Engineer: The target is a DUF3168 domain-containing protein from Rhodobacterales: MEEQLRALLLNDGGISSHVANRVNFGTHPQGQPFPAVVLTTISDSEGYTLQGPNGVSEARVQVDCYADSYGAAKLLSRAVRSLLSGYQNGAFQGVFLAGSRDSREGGSNDAERPYRTSMDFMVQFTNT

The starting antibody Fv, numbered sequentially along each chain, is: VH: EVQLVESGGGLIQPGGSLRLSCAASGLTLSDYAMSWVRQAPGKGLEWVSVIGLDDYQLYADSVKGRFTISRDNSKNTLYLQMNSLRAEDTAVYYCARGAFSPNSWGQGTLVTVSS VL: DIQMTQSPSSLSASVGDRVTITCQASQDINRQLNWYQQKPGKAPKLLIYDATRLQTGVPSRFSGSGSGTDFTFTISSLQPEDIATYYCQQGVSTPFTFGQGTRLEIK

Backbone model:
Amino acid sequence: MEEQLRALLLNDGGISSHVANRVNFGTHPQGQPFPAVVLTTISDSEGYTLQGPNGVSEARVQVDCYADSYGAAKLLSRAVRSLLSGYQNGAFQGVFLAGSRDSREGGSNDAERPYRTSMDFMVQFTNT
Amino acid sequence: EVQLVESGGGLIQPGGSLRLSCAASGLTLSDYAMSWVRQAPGKGLEWVSVIGLDDYQLYADSVKGRFTISRDNSKNTLYLQMNSLRAEDTAVYYCARGAFSPNSWGQGTLVTVSS
Amino acid sequence: DIQMTQSPSSLSASVGDRVTITCQASQDINRQLNWYQQKPGKAPKLLIYDATRLQTGVPSRFSGSGSGTDFTFTISSLQPEDIATYYCQQGVSTPFTFGQGTRLEIK
């Protein structure tokens, strides 16, 4: 699921025009610029697939859109939302947007305090 | 400040239909996922349904095909259309804000399904 | 479905006691575990979300810990108003299942 979700975002021109290849799971690499997307899988259990009646797994994925301004973070988040919300193709059986929130990263200097728009998705995914 | 007020519960025969309403104030429904959770008398809590920000719906297997969650953002109101009601649907139905950790709950409306 | 199992199913304790309730998930749910309090005749109230985070306005005597499959809810000093049924709930995958509940009484 993770590799295919990252590829989906990177292959979207609206997203890649903002972030180039800066889409990463877990953390934004030190020294790389913004804008960037960080993906966090809240559940890593594939047991949902083994217990699901039809081979569909579900995962909660937080998508963080970082930028140097509030407006740039919102624009990036809208591009991600436009691609992902309701997405259904191939192994992706459905992508459900559950919430969105804005914040600012709490670093000790301005270069480490980007604006962030976070979106919570439920991703339904087949392993077959 | 956030208030959710459920209505539309009552006594209904098996096979009947009811529509529950959840009127919201102090929040804009289009900004949040919204949930229905039910509790049979003397029993625990059971998740029923959730509607996402872009109106995608998910359902518990026990209600799938019979219940429909929806909302009217112009009226700031969430709905649960319940069809083909069964005795086991008897419960207090709560609406709540959020999908993963519902946090602002209404006081509930009782649905009783019996002959 | 992810099964949520609470222990104990009921508990009696005295005012001032430390009370501990556990919740076990049938699968790894990371920290996506919530705790609710429900007083008789009232709607549930979220106390703790994401396993350890206290909801705004909730007294500090309530706390949560754990990750993965094993979670603990603690009341550090039980008060008379804490008589309620407590539920855990996983927020990872549909159906968003609740534990069967723990009834807490003052003895």

Analyst: All structures and binding outcomes here are computed, with no experiment behind them.

Engineer: The first step is VH Tyr56→Lys. The tyrosine rests against target Ser85 and Gly86. What happens?

Analyst: Computed binding goes down, so the starting design remains the reference. The lysine cannot be placed reliably, but a flexible, charged side chain may be a poor substitute for the ring on this uncharged patch.

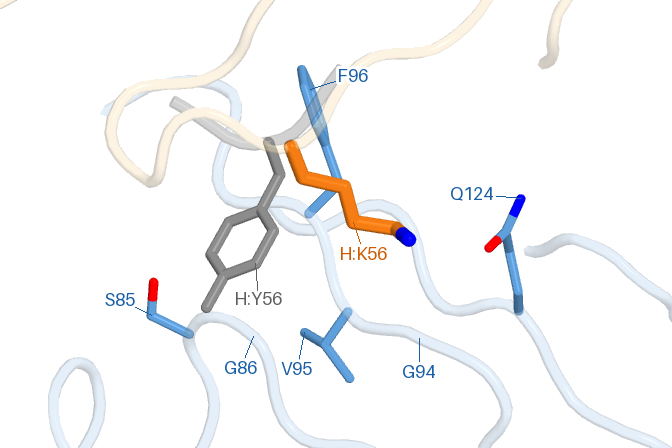
VH Tyr56→Lys near target Ser85, Gly86 and Phe96, with the old side chain gray, the new one orange and target residues blue. Each close-up shows one of several predicted models, with close polar atoms joined by dashes; a bond that most other predictions lack is treated as absent in the text.

Engineer: What about VH Asp54→Pro? The aspartate forms a salt bridge with target Arg81 and a hydrogen bond to Ser85.

Analyst: It is predicted to be very harmful, and the binding geometry becomes uncertain. Proline can supply neither interaction and may also distort the loop.

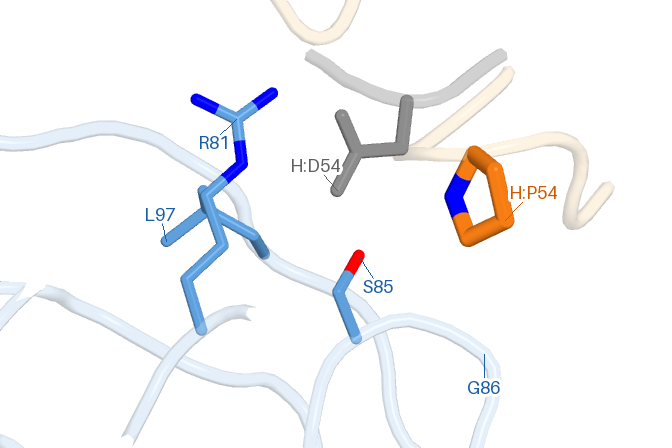
VH Asp54→Pro beside target Arg81 and Ser85.

Engineer: Next is VL Asn30→Asp + Val92→Ile. Asn30 hydrogen-bonds to the backbone of target Ile42, while Val92 lies against target Ser43 and Tyr48.

Analyst: The pair is expected to help and enters the reference. Asp30 only grazes target Ile42, and Ile92 keeps just Ser43. Elsewhere, VH Tyr56 gains target Gly94, and VH Phe100 loses target Asp120. These contacts do not explain the improvement.

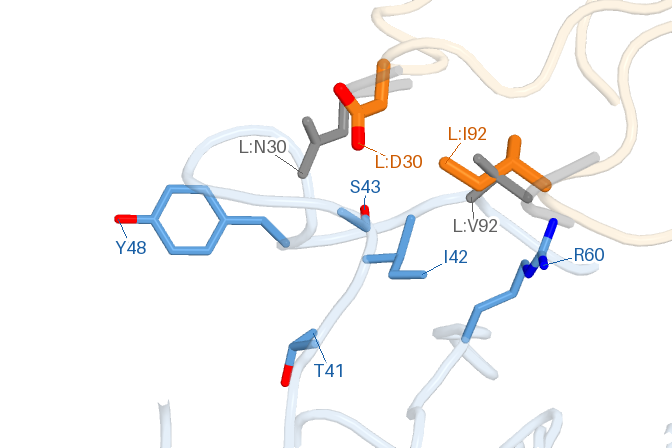
VL Asn30→Asp + Val92→Ile near target Ile42, Ser43 and Tyr48.

Engineer: And VH Leu53→Ala + Asp54→Leu? Leu53 touches target Arg81 and Leu97 through Gly99, pairing backbones with Leu97. Asp54 holds target Arg81 and Ser85.

Analyst: Computed binding drops sharply, with no dependable structure. Alanine offers less packing surface and leucine cannot form the salt bridge, so either could be responsible.

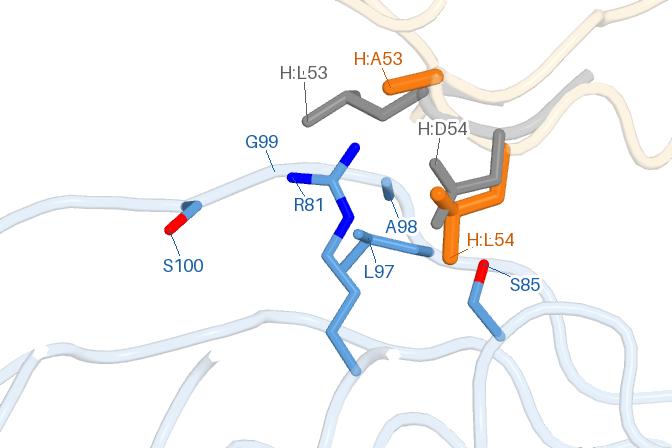
VH Leu53→Ala + Asp54→Leu, overlaid on the reference pose near target Arg81, Ser85 and Leu97.

Engineer: How about VH Phe100→Trp + VL Ser93→Met? Phe100 contacts target Arg60, Ala98 and Met122. Ser93 touches target Leu50 and hydrogen-bonds to Glu58.

Analyst: This is predicted to strengthen binding, and both changes carry forward. Trp100 keeps the old partners and adds target Asp120 and Phe121. Met93 gives up the hydrogen bond but lies along target Leu50 and Glu58. The larger side chains probably fill the interface better, though their contributions cannot be separated.

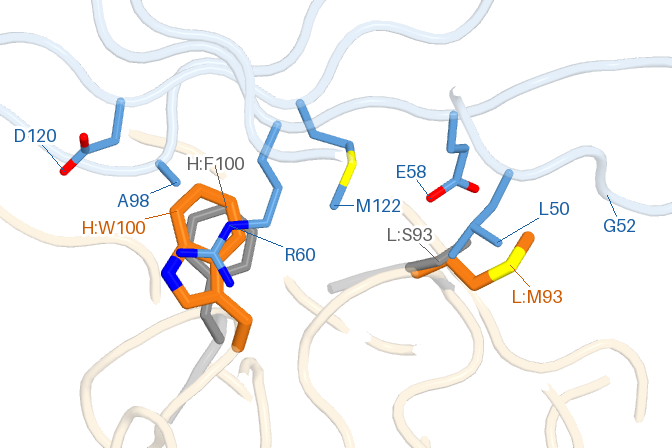
VH Phe100→Trp + VL Ser93→Met among target Leu50, Glu58, Arg60, Asp120 and Met122.

Engineer: Then VH Asp54→Tyr + VL Ile92→Phe? Asp54 still engages target Arg81 and Ser85, and Ile92 now touches target Leu50.

Analyst: That is expected to hurt badly. No trustworthy arrangement emerges. Losing the charge opposite target Arg81 is a plausible cause, though either new ring might also crowd its neighbors.

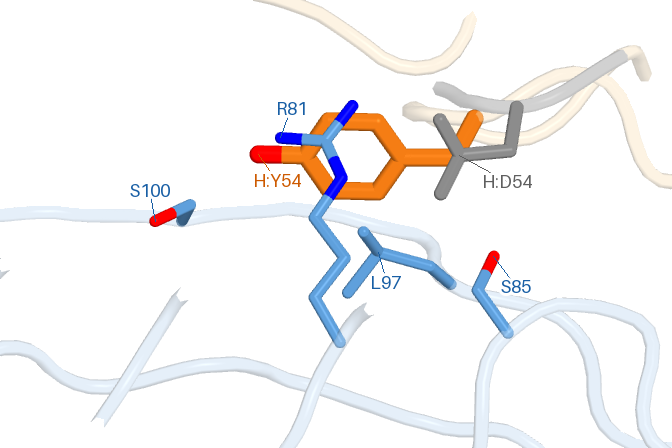
VH Asp54→Tyr, overlaid on the reference pose beside target Arg81 and Ser85.

Engineer: What of VH Ile51→Val + Gly52→Ala? Both original residues skim target Phe96, and Gly52 also brushes target Leu97.

Analyst: Computed binding falls steeply. Val51 stays marginal, while Ala52 settles against target Phe96. VH Tyr56 gains a hydrogen bond to target Gln124, and VL Met93 trades target Leu50 for Ser45. Nothing here clearly accounts for so large a loss.

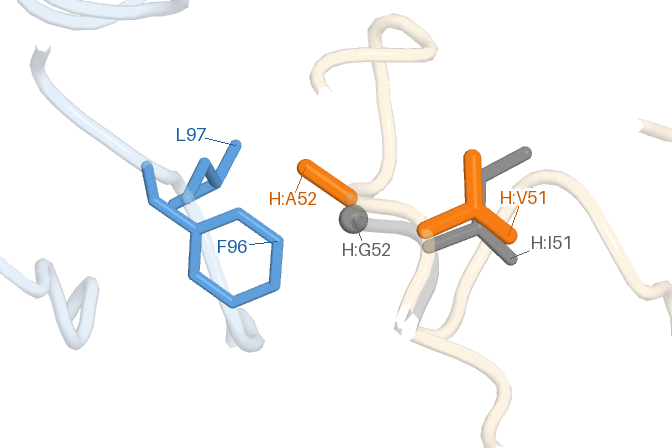
VH Ile51→Val + Gly52→Ala next to target Phe96 and Leu97.

Engineer: And VH Gly52→Tyr + Tyr56→Phe? Gly52 sits at the edge of target Phe96 and Leu97, and Tyr56 leans on target Gly94 and Phe96.

Analyst: The combination is predicted to weaken binding greatly, leaving the pose unresolved. Tyrosine may be too bulky at position 52, although the missing hydroxyl at 56 could also matter.

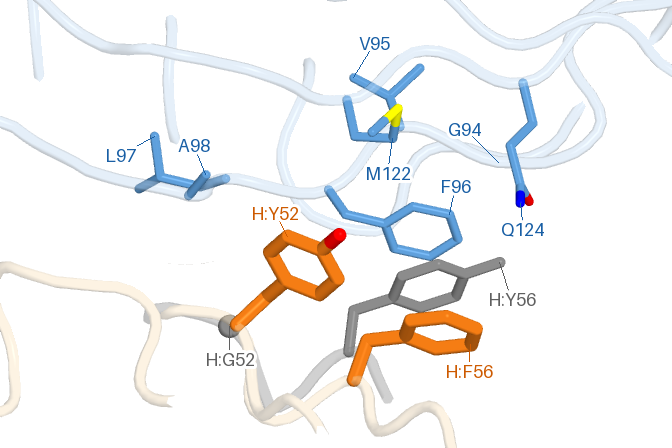
VH Gly52→Tyr + Tyr56→Phe around target Gly94, Phe96 and Ala98.

Engineer: The next step is VL Gly91→Leu. The glycine's backbone hydrogen-bonds to target Arg60.

Analyst: It is predicted to be harmless but no real gain, so the reference keeps glycine. Leu91 finds no lasting partner. Shifts elsewhere may cancel out: VL Gln32 gains target Ser43, for example, while VH Trp100 loses target Asp120.

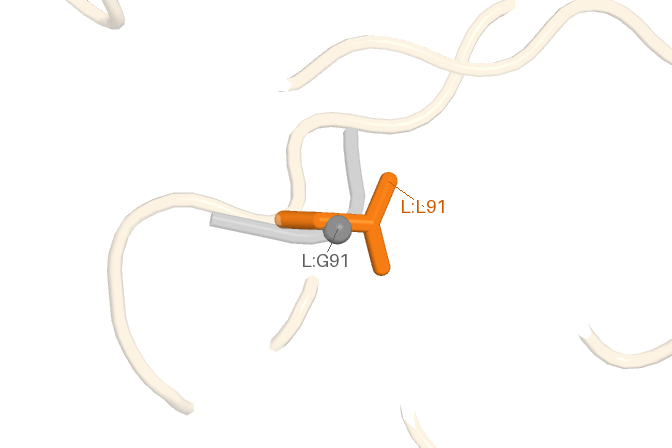
VL Gly91→Leu, with no target residue near enough to draw.

Engineer: What does VH Tyr56→Gln do? The ring currently contacts target Gly94 and Phe96.

Analyst: Computed binding goes up, making this the reference. Gln56 hydrogen-bonds to target Ser85 and touches Gly86 and Phe96, although VH Leu53 loses target Arg81 and VH Ala99 loses target Phe96. A neutral amide may suit this patch's polar groups better than a ring or lysine's charge.

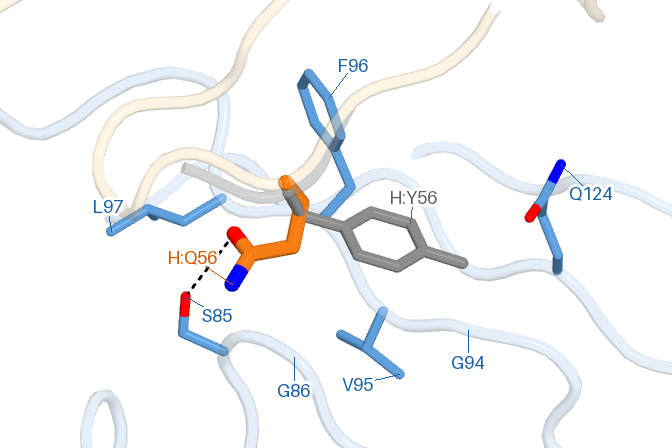
VH Tyr56→Gln near target Ser85, Gly86 and Phe96.

Engineer: Now VH Gly52→Val + VH Ala99→Ile + VL Thr94→His? Gly52 grazes target Phe96 and Leu97, and Ala99 grazes target Ala98 and Met122. Thr94 touches target Met122 and Glu58, hydrogen-bonding to the latter through backbone and side chain.

Analyst: Together they are predicted to be helpful, and all join the reference. Val52 meets target Phe96 and Ala98, and Ile99 meets target Met122. His94 loses that methionine but keeps both hydrogen bonds. VH Gln56 switches its hydrogen bonding to the backbones of target Gly86 and Val95. Added hydrophobic packing may explain the gain, but no single change can be credited.

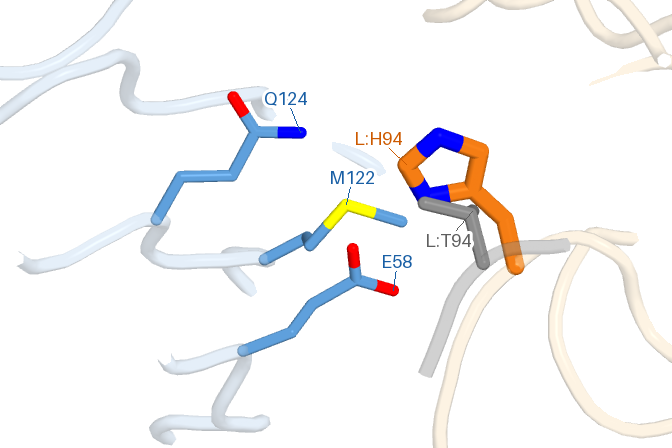
VL Thr94→His beside target Glu58, Met122 and Gln124.

Engineer: What about VH Ala33→Arg + Leu53→Val? Ala33 touches target Ala98. Leu53 covers target Leu97 through Gly99 and makes its backbone hydrogen bond.

Analyst: This is expected to hurt severely, and the new contacts are uncertain. Arginine may not fit the alanine's space, and valine may lack leucine's reach.

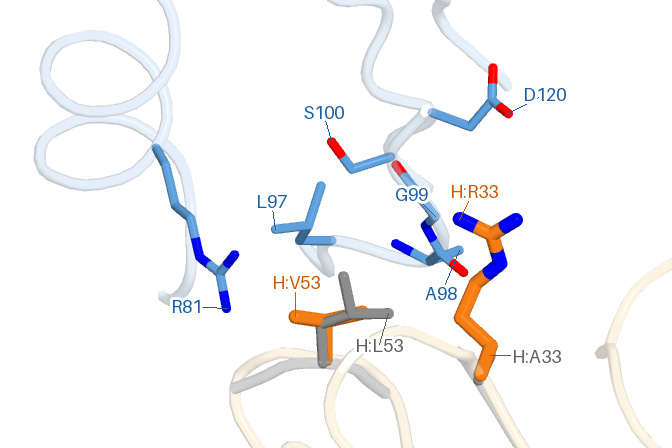
VH Ala33→Arg + Leu53→Val, overlaid on the reference pose near target Leu97, Ala98 and Gly99.

Engineer: And VH Leu58→Ala? The leucine sits against target Phe96 and Met122.

Analyst: Computed binding goes far down. The complex cannot be modelled with confidence, but shortening the side chain probably leaves a gap over these hydrophobic residues.

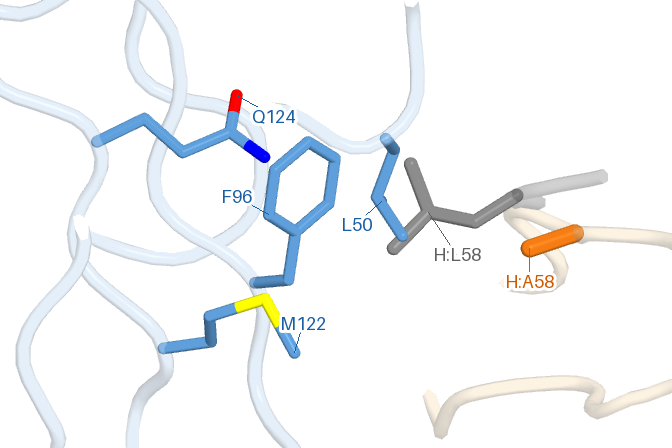
VH Leu58→Ala near target Phe96 and Met122.

Engineer: How about VH Ala33→Leu + VH Asp54→Glu + VL Phe96→His? Ala33 contacts target Ala98, Asp54 holds target Arg81 and Ser85, and VL Phe96 touches target Met122.

Analyst: The set is predicted to be highly harmful, with no clear binding mode. Leucine may crowd, glutamate keeps the charge but may overreach, and histidine is less hydrophobic. Any of them could be responsible.

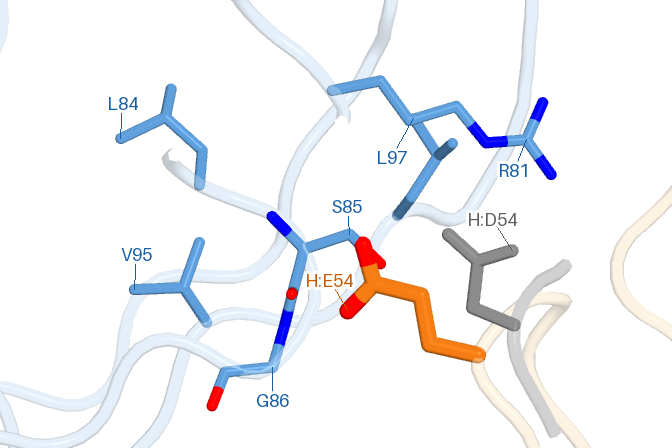
VH Asp54→Glu, overlaid on the reference pose near target Arg81 and Ser85.

Engineer: Which design is best overall?

Analyst: The one carrying VH Gly52→Val + Tyr56→Gln + Ala99→Ile + Phe100→Trp and VL Asn30→Asp + Val92→Ile + Ser93→Met + Thr94→His. It has a confidently modelled interface and is predicted to bind far better than the start: VH: EVQLVESGGGLIQPGGSLRLSCAASGLTLSDYAMSWVRQAPGKGLEWVSVIVLDDQQLYADSVKGRFTISRDNSKNTLYLQMNSLRAEDTAVYYCARGIWSPNSWGQGTLVTVSS VL: DIQMTQSPSSLSASVGDRVTITCQASQDIDRQLNWYQQKPGKAPKLLIYDATRLQTGVPSRFSGSGSGTDFTFTISSLQPEDIATYYCQQGIMHPFTFGQGTRLEIK

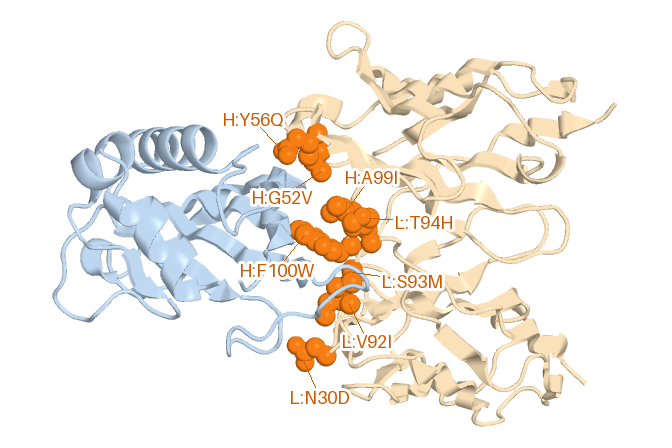
The final complex, with the target pale blue, the binder pale orange and changed side chains as orange spheres.

Engineer: So what does this target want from a binder?

Analyst: The predictions favor hydrophobic cover over target Phe96, Ala98 and Met122: aliphatic side chains at VH 52, 58 and 99, with aromatics at VH 100 and VL 96. VH Leu53 adds packing and backbone pairing with target Leu97, and VL Met93 reaches target Leu50. The favored polar anchors are VH Asp54 for target Arg81 and Ser85, neutral VH Gln56 for the nearby backbone, and a hydrogen-bond donor at VL 94 for target Glu58.

Single changes argue against proline at VH 54, lysine at VH 56 and alanine at VH 58. Combined changes suggest, less certainly, avoiding other replacements of VH Asp54, bulk at VH 33, shorter side chains at VH 53, a ring at VH 52, and the pair VH Ile51→Val + Gly52→Ala.